# Design review: a minibinder against a CheW-like domain

The target was a CheW-like domain-containing protein from unclassified Desulfobacteraceae, possibly a single domain of it.

Target sequence: MKVIIFPASTQTVFGEKIYFVFSVRQVEDIIREIPVSPVPFSPRYLKGIVRWRDCIIPVISMEECLGFDMLNVENANRLLTVRGGDGKKERAMIKTGSGLRMLSLPIPCTPAASSEWIPEKHLVSGVYEWEEGFLICVRIDDILSGTYSQ

Starting binder sequence: MTKEERDKLIEFYVKKIKKYGFDSFKPVFLRLIKSQFKTLEDKIEFARRVFEKAGIDYDIEKYSQ

Modelled complex:
């Protein structure tokens, strides 16, 4: 089983690196930047909408969705098209930068002692300490549906 | 949201519906207004105004879930 990980455009308060993790099966496309049409009066994490194939889908910042402050956005030049789990058909593009990697499970990591440093921790399904920083697994179905306060 | 901001958002959505077609735009439209309106009543009333201005004959009340 393989996963895709990419670095977040933010760090912990102690300067530790943060990475997001997705199953390869949920990543349908990886592209360089395309024009994003902003949607007026929307949450900050909703960067806009794009046409992707026959679909019009939202573009989101995972960092802002989880409540992080953005440190550096100049490396956010890629978009990942992600879909939900089994039986779900919603899609979104997630803004990401360079440093995307594919890894095979298992990864040498341990559950983190705390996830209290994540502002919107209810959108997170797991946090792990890895030799290169923290790995965050998000509740992607909740994020894709637009339901954030469960 | 002020009435002016709401009118601007209506214009945005009407333009997108005309650009992409209603069938293509409807799924993302319904997802986007979830993030912009907190109550079902406000969401339905907003969508009705958009559809009226776009010339769309769609029964938004059947979209209750």
């Amino acid at each position: 089983m393989k996963v895709i990980i990419f670095p977040a455009s933010t760090q912990t308060v102690f300067g530790e690196k943060i990475y997001f993790v997705f199953s390869v099966r949920q990543v349908e496309d990886i592209i360089r930047e395309i024009p994003v049409s902003p949607v007026p009066f929307s949450p900050r994490y909703l960067k806009g909408i794009v046409r992707w194939r026959d679909c019009i889908i939202p573009v989101i910042s995972m960092e802002e969705c989880l409540g992080f402050d953005m440190l550096n956005v100049e490396n956010a030049n890629r978009l990942l098209t992600v879909r939900g789990g089994d039986g779900k058909k919603e899609r979104a593009m997630i803004k990401t930068g360079s440093g995307l990697r594919m890894l095979s499970l298992p990864i040498p990591c341990t559950p983190a002692a705390s996830s209290e440093w994540i502002p919107e921790k209810h959108l997170v399904s797991g946090v792990y300490e890895w030799e290169e920083g923290f790995l965050i697994c998000v509740r992607i179905d909740d994020i894709l549906s637009g339901t954030y306060s469960q | 949201m002020t009435k002016e901001e709401r009118d601007k958002l209506i214009e945005f959505y009407v333009k997108k519906i005309k650009k992409y077609g209603f069938d293509s735009f409807k799924p993302v439209f319904l997802r986007l207004i979830k993030s912009q309106f907190k109550t079902l009543e406000d969401k339905i009333e907003f969508a009705r105004r958009v559809f009226e201005k776009a010339g769309i004959d769609y029964d938004i009340e059947k979209y209750s879930q």

All structures and outcomes here came from computation, and none was measured in an experiment.

## The binder's two contact helices

The first candidate, K8→V + S24→W + K34→T, was predicted to bind far worse than the start. Binder K8, in helix 1, had only grazed target F41, while S24 and K34, in helix 2, had grazed target I56 and S145. The candidate could not be placed reliably on the target, and such light contacts did not explain why.

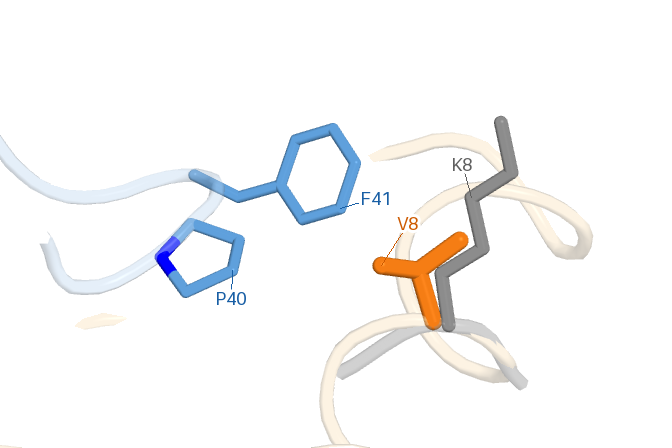
K8→V near target P40 and F41, overlaid on the earlier pose, with the old side chain gray, the new one orange and target residues blue. Each close-up shows one of several predicted models, with close polar atoms joined by dashes; the text counts only contacts that most of the models share.

With L9→V + F12→L + F25→V in the binder, predicted affinity fell steeply. Binder L9 and F12 had covered the target's P38–P40 loop segment, and F25 had rested against target strand residues I49 and I56. No dependable complex emerged, perhaps because smaller side chains left both hydrophobic patches underfilled.

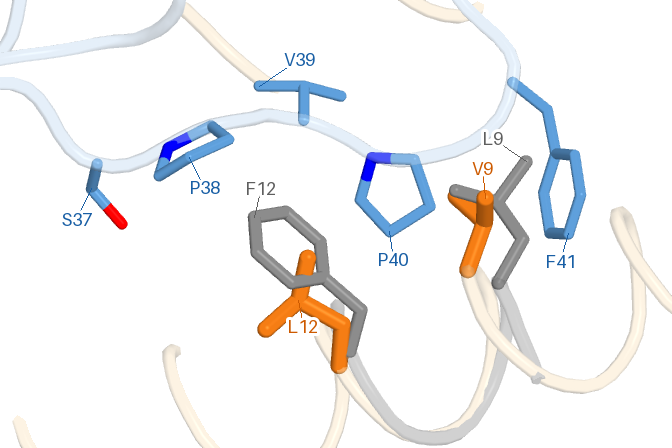
F12→L and L9→V beside target S37–F41, overlaid on the earlier pose.

In a word, the prediction for L9→F + V28→I + S35→G was worse. Binder F9 reached target F41 as well as P40, and I28 met target I49, I56 and P58 where valine had met I56 and I57. G35 gave up serine's contact with target P43. Binder R31 left target P58 and the R91 backbone for Y148, so helix 2 may have shifted to accommodate the larger residue at 28.

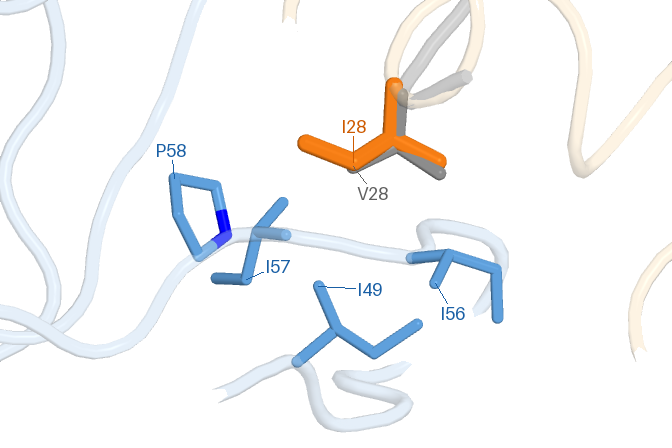
V28→I with target I49, I56, I57 and P58.

## The target's proline-rich loop

The candidate E5→W + K16→S + S24→V + Q36→M was expected to be a far worse binder. Binder E5 had leaned on target F41 and S24 had lain near target I56, while K16 and Q36 had hydrogen-bonded to target S37 and the P40 backbone. The model found no trustworthy arrangement. Methionine cannot replace glutamine as a hydrogen-bond donor and serine lacks lysine's reach, so lost polar anchors may have contributed.

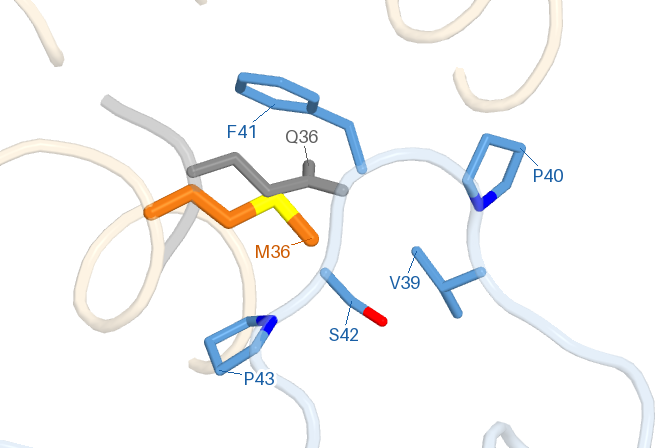
Q36→M beside target V39–P43.

Introducing L9→K + F12→R + L32→Y sharply lowered predicted affinity and left the binding mode unresolved. The old side chains had all met nonpolar target residues: L9 and F12 along the loop, and L32 at L46 and I49. Charged groups probably made poor partners for the loop's prolines and valine, and tyrosine may have crowded position 32.

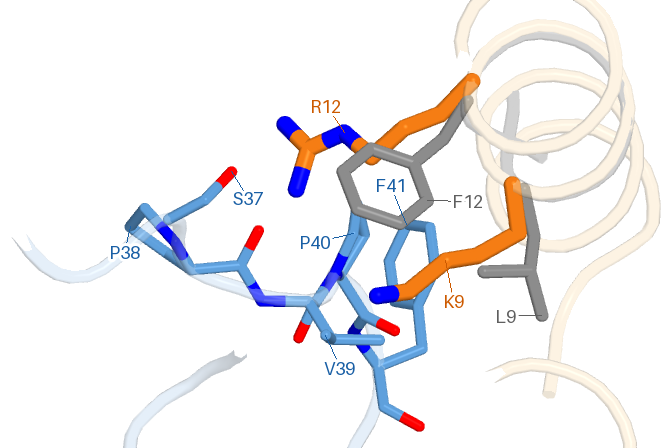
F12→R and L9→K beside target S37–F41, overlaid on the earlier pose.

## Helix 2 and the surface around target P58

For L9→R + Y13→P + R31→Y, the computed verdict was far worse. Binder L9 had touched target P40, and Y13 had skimmed V39. Binder R31 had lain against target P58 and E90 and hydrogen-bonded to the backbones of R91 and L144. No reliable complex formed in the model. A proline within helix 1 could have disrupted the fold, so this said little about tyrosine at 31.

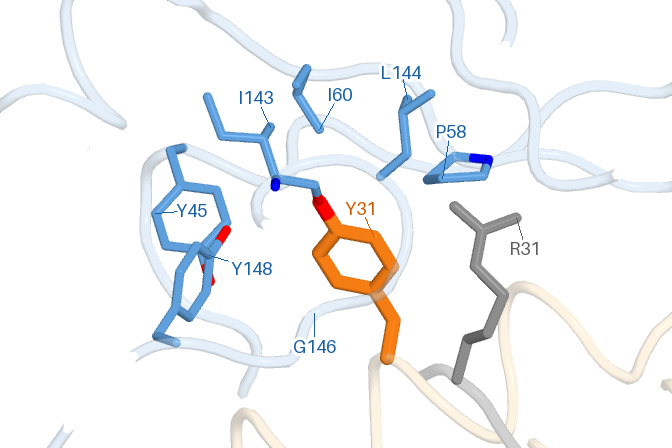
R31→Y among target Y45, P58, I60, I143, L144, G146 and Y148.

V28→A + R31→F + K34→R gave what was predicted to be a better binder, and it became the running best. Binder F31 traded arginine's hydrogen bonds for a largely hydrophobic pocket of target Y45, L46, P58, I60 and L144. A28 kept contact with target I56 and I57, and R34 settled against target S145 and G146.

The backbones of binder A28 and S24 now hydrogen-bonded to that of target I56, and S24 also bonded to the target D54 backbone. Alanine plausibly let the helix approach the strand while phenylalanine filled the pocket, though neither was tested alone.

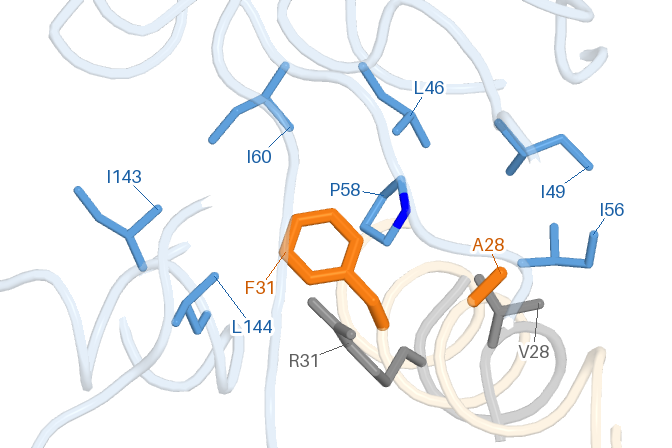
R31→F and V28→A with target L46, I49, I56, P58, I60, I143 and L144.

When M1→D + L9→T + L32→F + R34→F went into the new running best, predicted affinity dropped. Binder D1 lost methionine's faint contact with target F41, and T9 touched F41 in place of P40. F32 left target I49 and extended toward F41 and S42, while F34 kept only target G146. Binder E5 and K8 also lost F41, and S24 lost its bond to target D54, suggesting that the added bulk had unseated the helices.

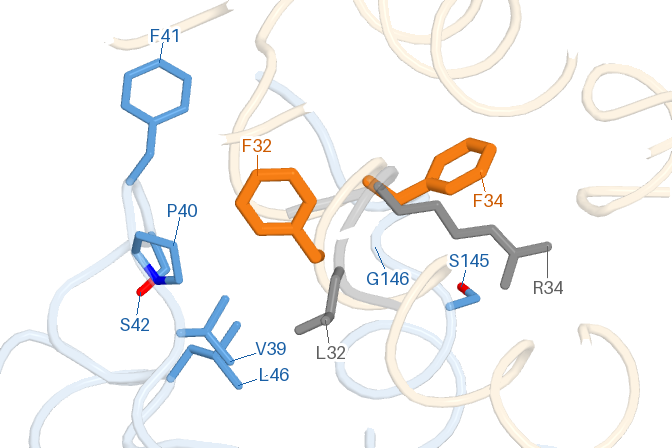
L32→F and R34→F with target V39–S42, L46, S145 and G146.

The short verdict on F12→M + R34→K + K38→F was a far worse predicted binder, with no credible placement. Binder F12 had covered target V39 and P40, R34 had met S145 and G146, and loop residue K38 had brushed Q150. Lysine at 34 had been tolerated in the start, which cast some suspicion on losing the ring at 12.

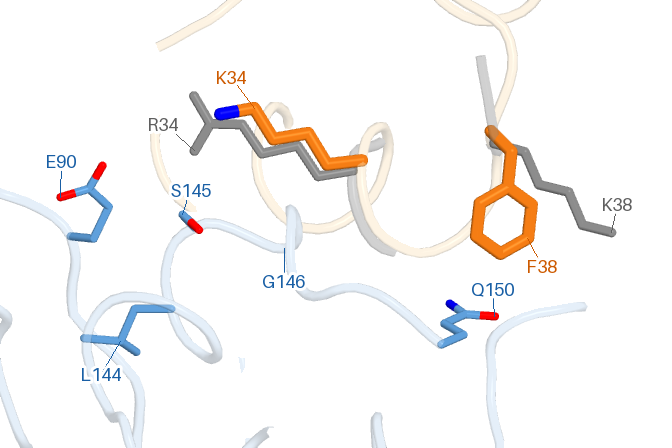
R34→K and K38→F near target E90, L144, S145, G146 and Q150.

## Helix 1 and the edge of the interface

K8→E + F12→Y + K19→E + D23→E was predicted to bind better than the running best, and all four substitutions were carried forward. Binder E8 still lay against target F41, and Y12 preserved an aromatic ring over target V39 and P40. Positions 19 and 23 had no lasting target contact before or after. The contacts did not explain the gain, although the more negative surface may have mattered.

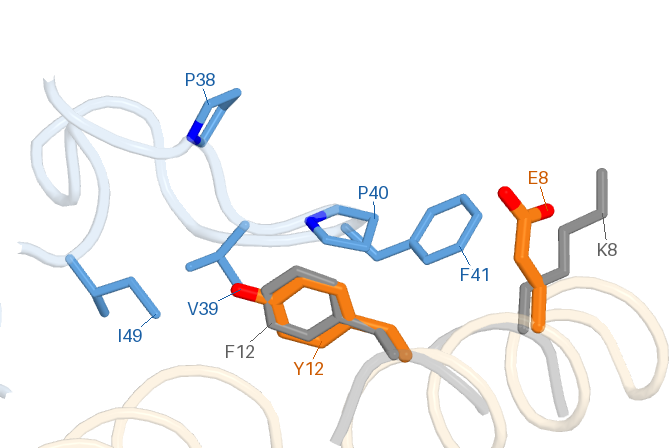
F12→Y and K8→E with target P38–F41 and I49.

Adding Y12→F + S24→A + L32→F made predicted affinity fall a long way. Binder F12 kept tyrosine's contacts. A24 retained the backbone bond to target I56 but, lacking a hydroxyl, lost the bond to D54. F32 touched only target L46, where leucine had also reached V39 and I49. Binder L9, S35 and Q36 lost contacts with the target loop too, consistent with a large ring at 32 propping that side open.

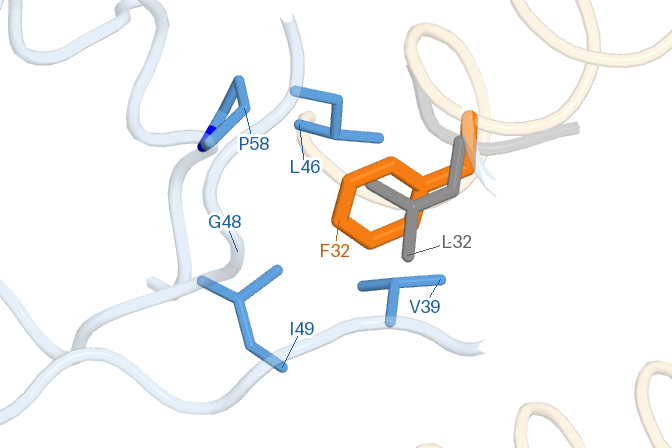
L32→F among target V39, L46, G48, I49 and P58.

## The target strand around I56

Summed up briefly, L9→N + Y20→M + F25→L + R34→L was predicted to be far worse. Binder L9 had covered target P40 and F41, Y20 and F25 had both contacted I56, and R34 had hydrogen-bonded to the S145 backbone. The candidate had no convincing docked structure. Lost hydrophobic cover, lost rings and the lost hydrogen bond were all plausible causes.

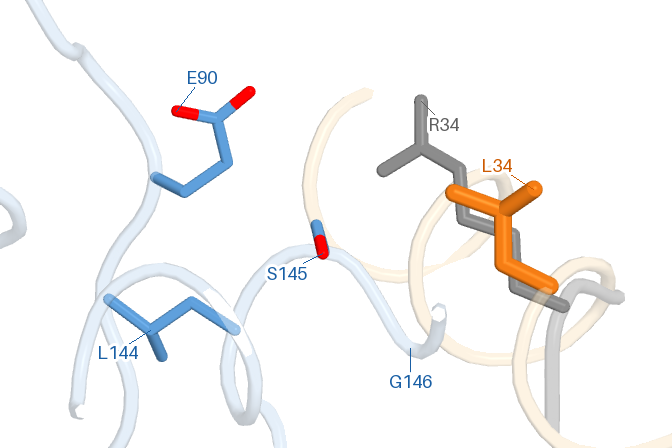
R34→L near target E90, L144, S145 and G146.

E8→I + A28→G + F31→R was modelled as a far worse binder as well, and it adopted a different pose. Binder I8 moved from target F41 to S37, I49 and I56. G28 left the strand and merely skimmed target P40 and F41, while R31 abandoned the pocket for F41. Removing the pocket's ring and putting helix-destabilizing glycine at 28 may together have released helix 2.

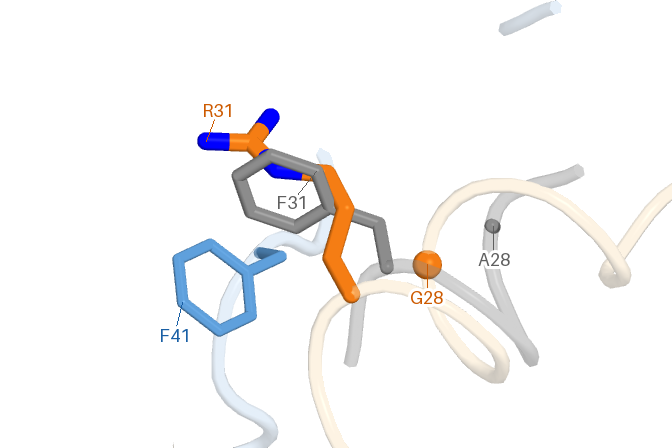
F31→R and A28→G with target F41, the old binder superimposed on the new pose.

With E8→A + L9→R + A28→L + L32→Y, expected affinity fell heavily, and the model could not settle on a complex. Binder E8 and L9 had contacted target F41, A28 had sat tight against I56 and I57, and L32 had met V39, L46 and I49. Enlarging both 28 and 32 probably obstructed the helix's approach, and arginine again put charge beside a nonpolar loop.

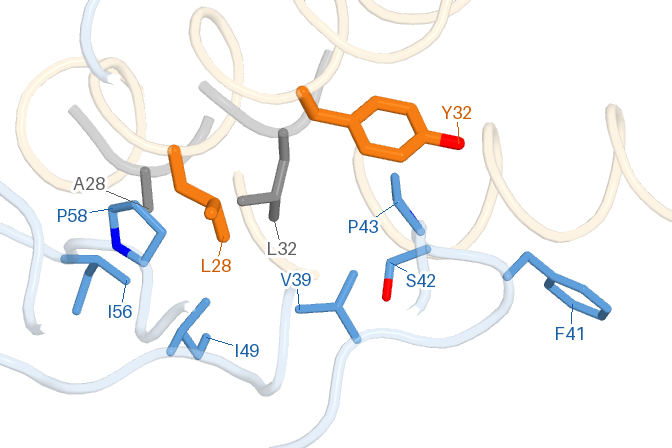
A28→L and L32→Y with target V39, F41, S42, P43, I49, I56 and P58.

The computed judgment on E8→Q + Y20→Q + F25→T came down to far worse. Binder Q8 still touched target F41, though L9 lost it. Q20 and T25 both remained against target I56, and Q20 even gained a hydrogen bond to target R51. Smaller polar side chains presumably buried I56 less well than the rings had, and the new bond did not rescue the candidate.

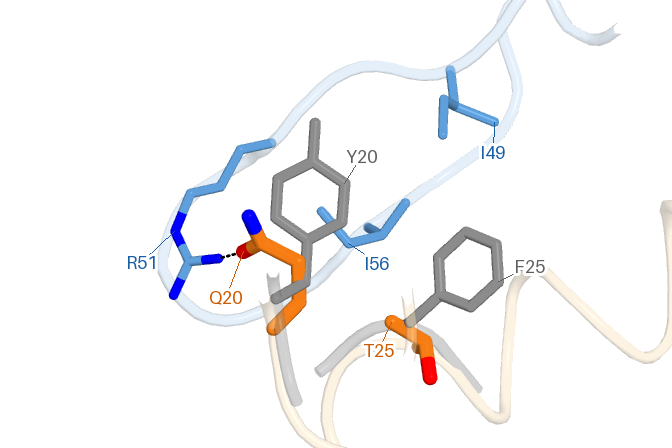
Y20→Q and F25→T with target I49, R51 and I56.

## The C-terminal half of helix 2

I10→V + L32→G + Y58→E was expected to be a better binder and replaced the running best. Binder positions 10 and 58 made no persistent target contact in either form. G32 only grazed target L46, giving up leucine's contacts with V39 and I49, yet binder A28 gained target I49 and S35 gained Y45. Removing the side chain may have let helix 2 sit closer, in keeping with the poor results for rings at 32, though the other two substitutions could have contributed.

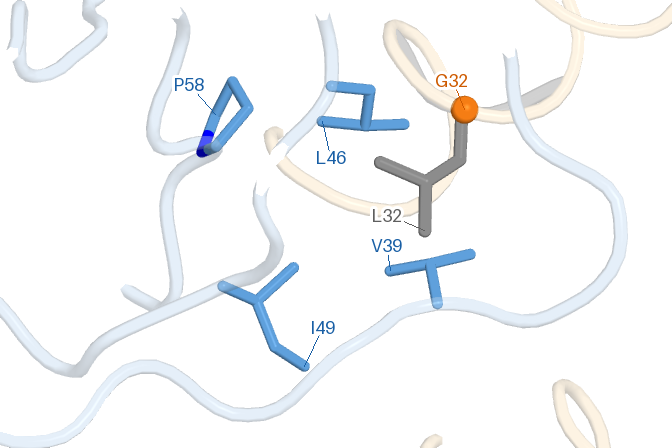
L32→G with target V39, L46, I49 and P58.

Once E5→D + E8→A + P27→R + S35→R was introduced, predicted affinity declined. Binder D5 kept target F41, A8 nearly lost it, and R27 reached target K89 where proline had met C55. R35 stayed against target P43 and formed hydrogen bonds to Y45 and the I143 backbone, while Y12 gained one to the target P38 backbone. However, the bonds from binder S24 to target D54 and from A28 to target I56 disappeared. The new interactions seemed to come at the expense of close contact with the strand.

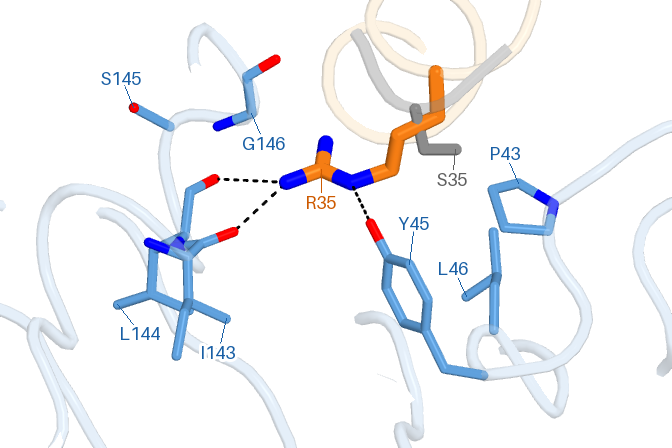
S35→R among target P43, Y45, L46 and I143–G146.

## The resulting complex

The best design overall carried K8→E + I10→V + F12→Y + K19→E + D23→E + V28→A + R31→F + L32→G + K34→R + Y58→E. It was predicted to bind far better than the start, with a confidently modelled interface.

Final binder sequence: MTKEERDELVEYYVKKIKEYGFESFKPAFLFGIRSQFKTLEDKIEFARRVFEKAGIDEDIEKYSQ

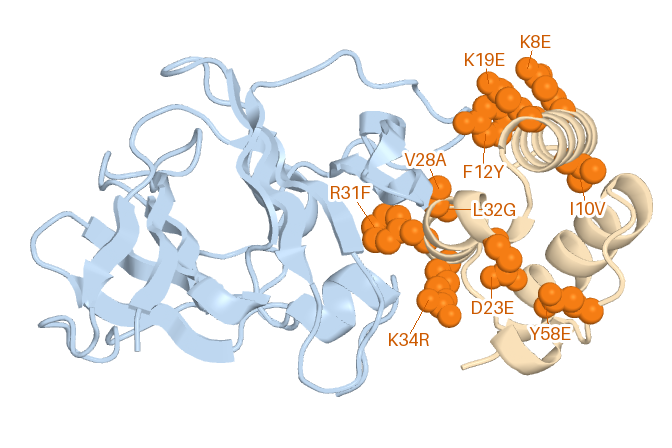
The whole final complex, with the target pale blue, the binder pale orange and side chains that differ from the start as orange spheres.

## What the target wanted from a binder

Every candidate combined substitutions, so these preferences remained inferences. The predictions favored a helix 2 lying close to the target's I56 strand, with serine at binder position 24 for hydrogen bonding, alanine at 28 and glycine at 32. Beside these small residues, they favored phenylalanine at 31 in the pocket formed by target Y45, L46, P58, I60 and L144, and aromatic rings at 20 and 25 over target I56.

Along the target's V39–F41 loop, the predictions favored leucine at binder position 9 and an aromatic ring at 12, with glutamates at 5 and 8 resting against F41. At the edges of the final model, binder P27 met target C55, R34 formed a salt bridge with target E90, S35 lay against target P43 and Y45, and Q36 bonded to the target P40 backbone.

The predictions disfavored bulk at binder positions 24, 28 and 32, charged or polar residues at 9, and removal of the rings at 12, 20, 25 or 31. New hydrogen bonds did not make up for changes that reduced hydrophobic cover or loosened helix 2 from the strand.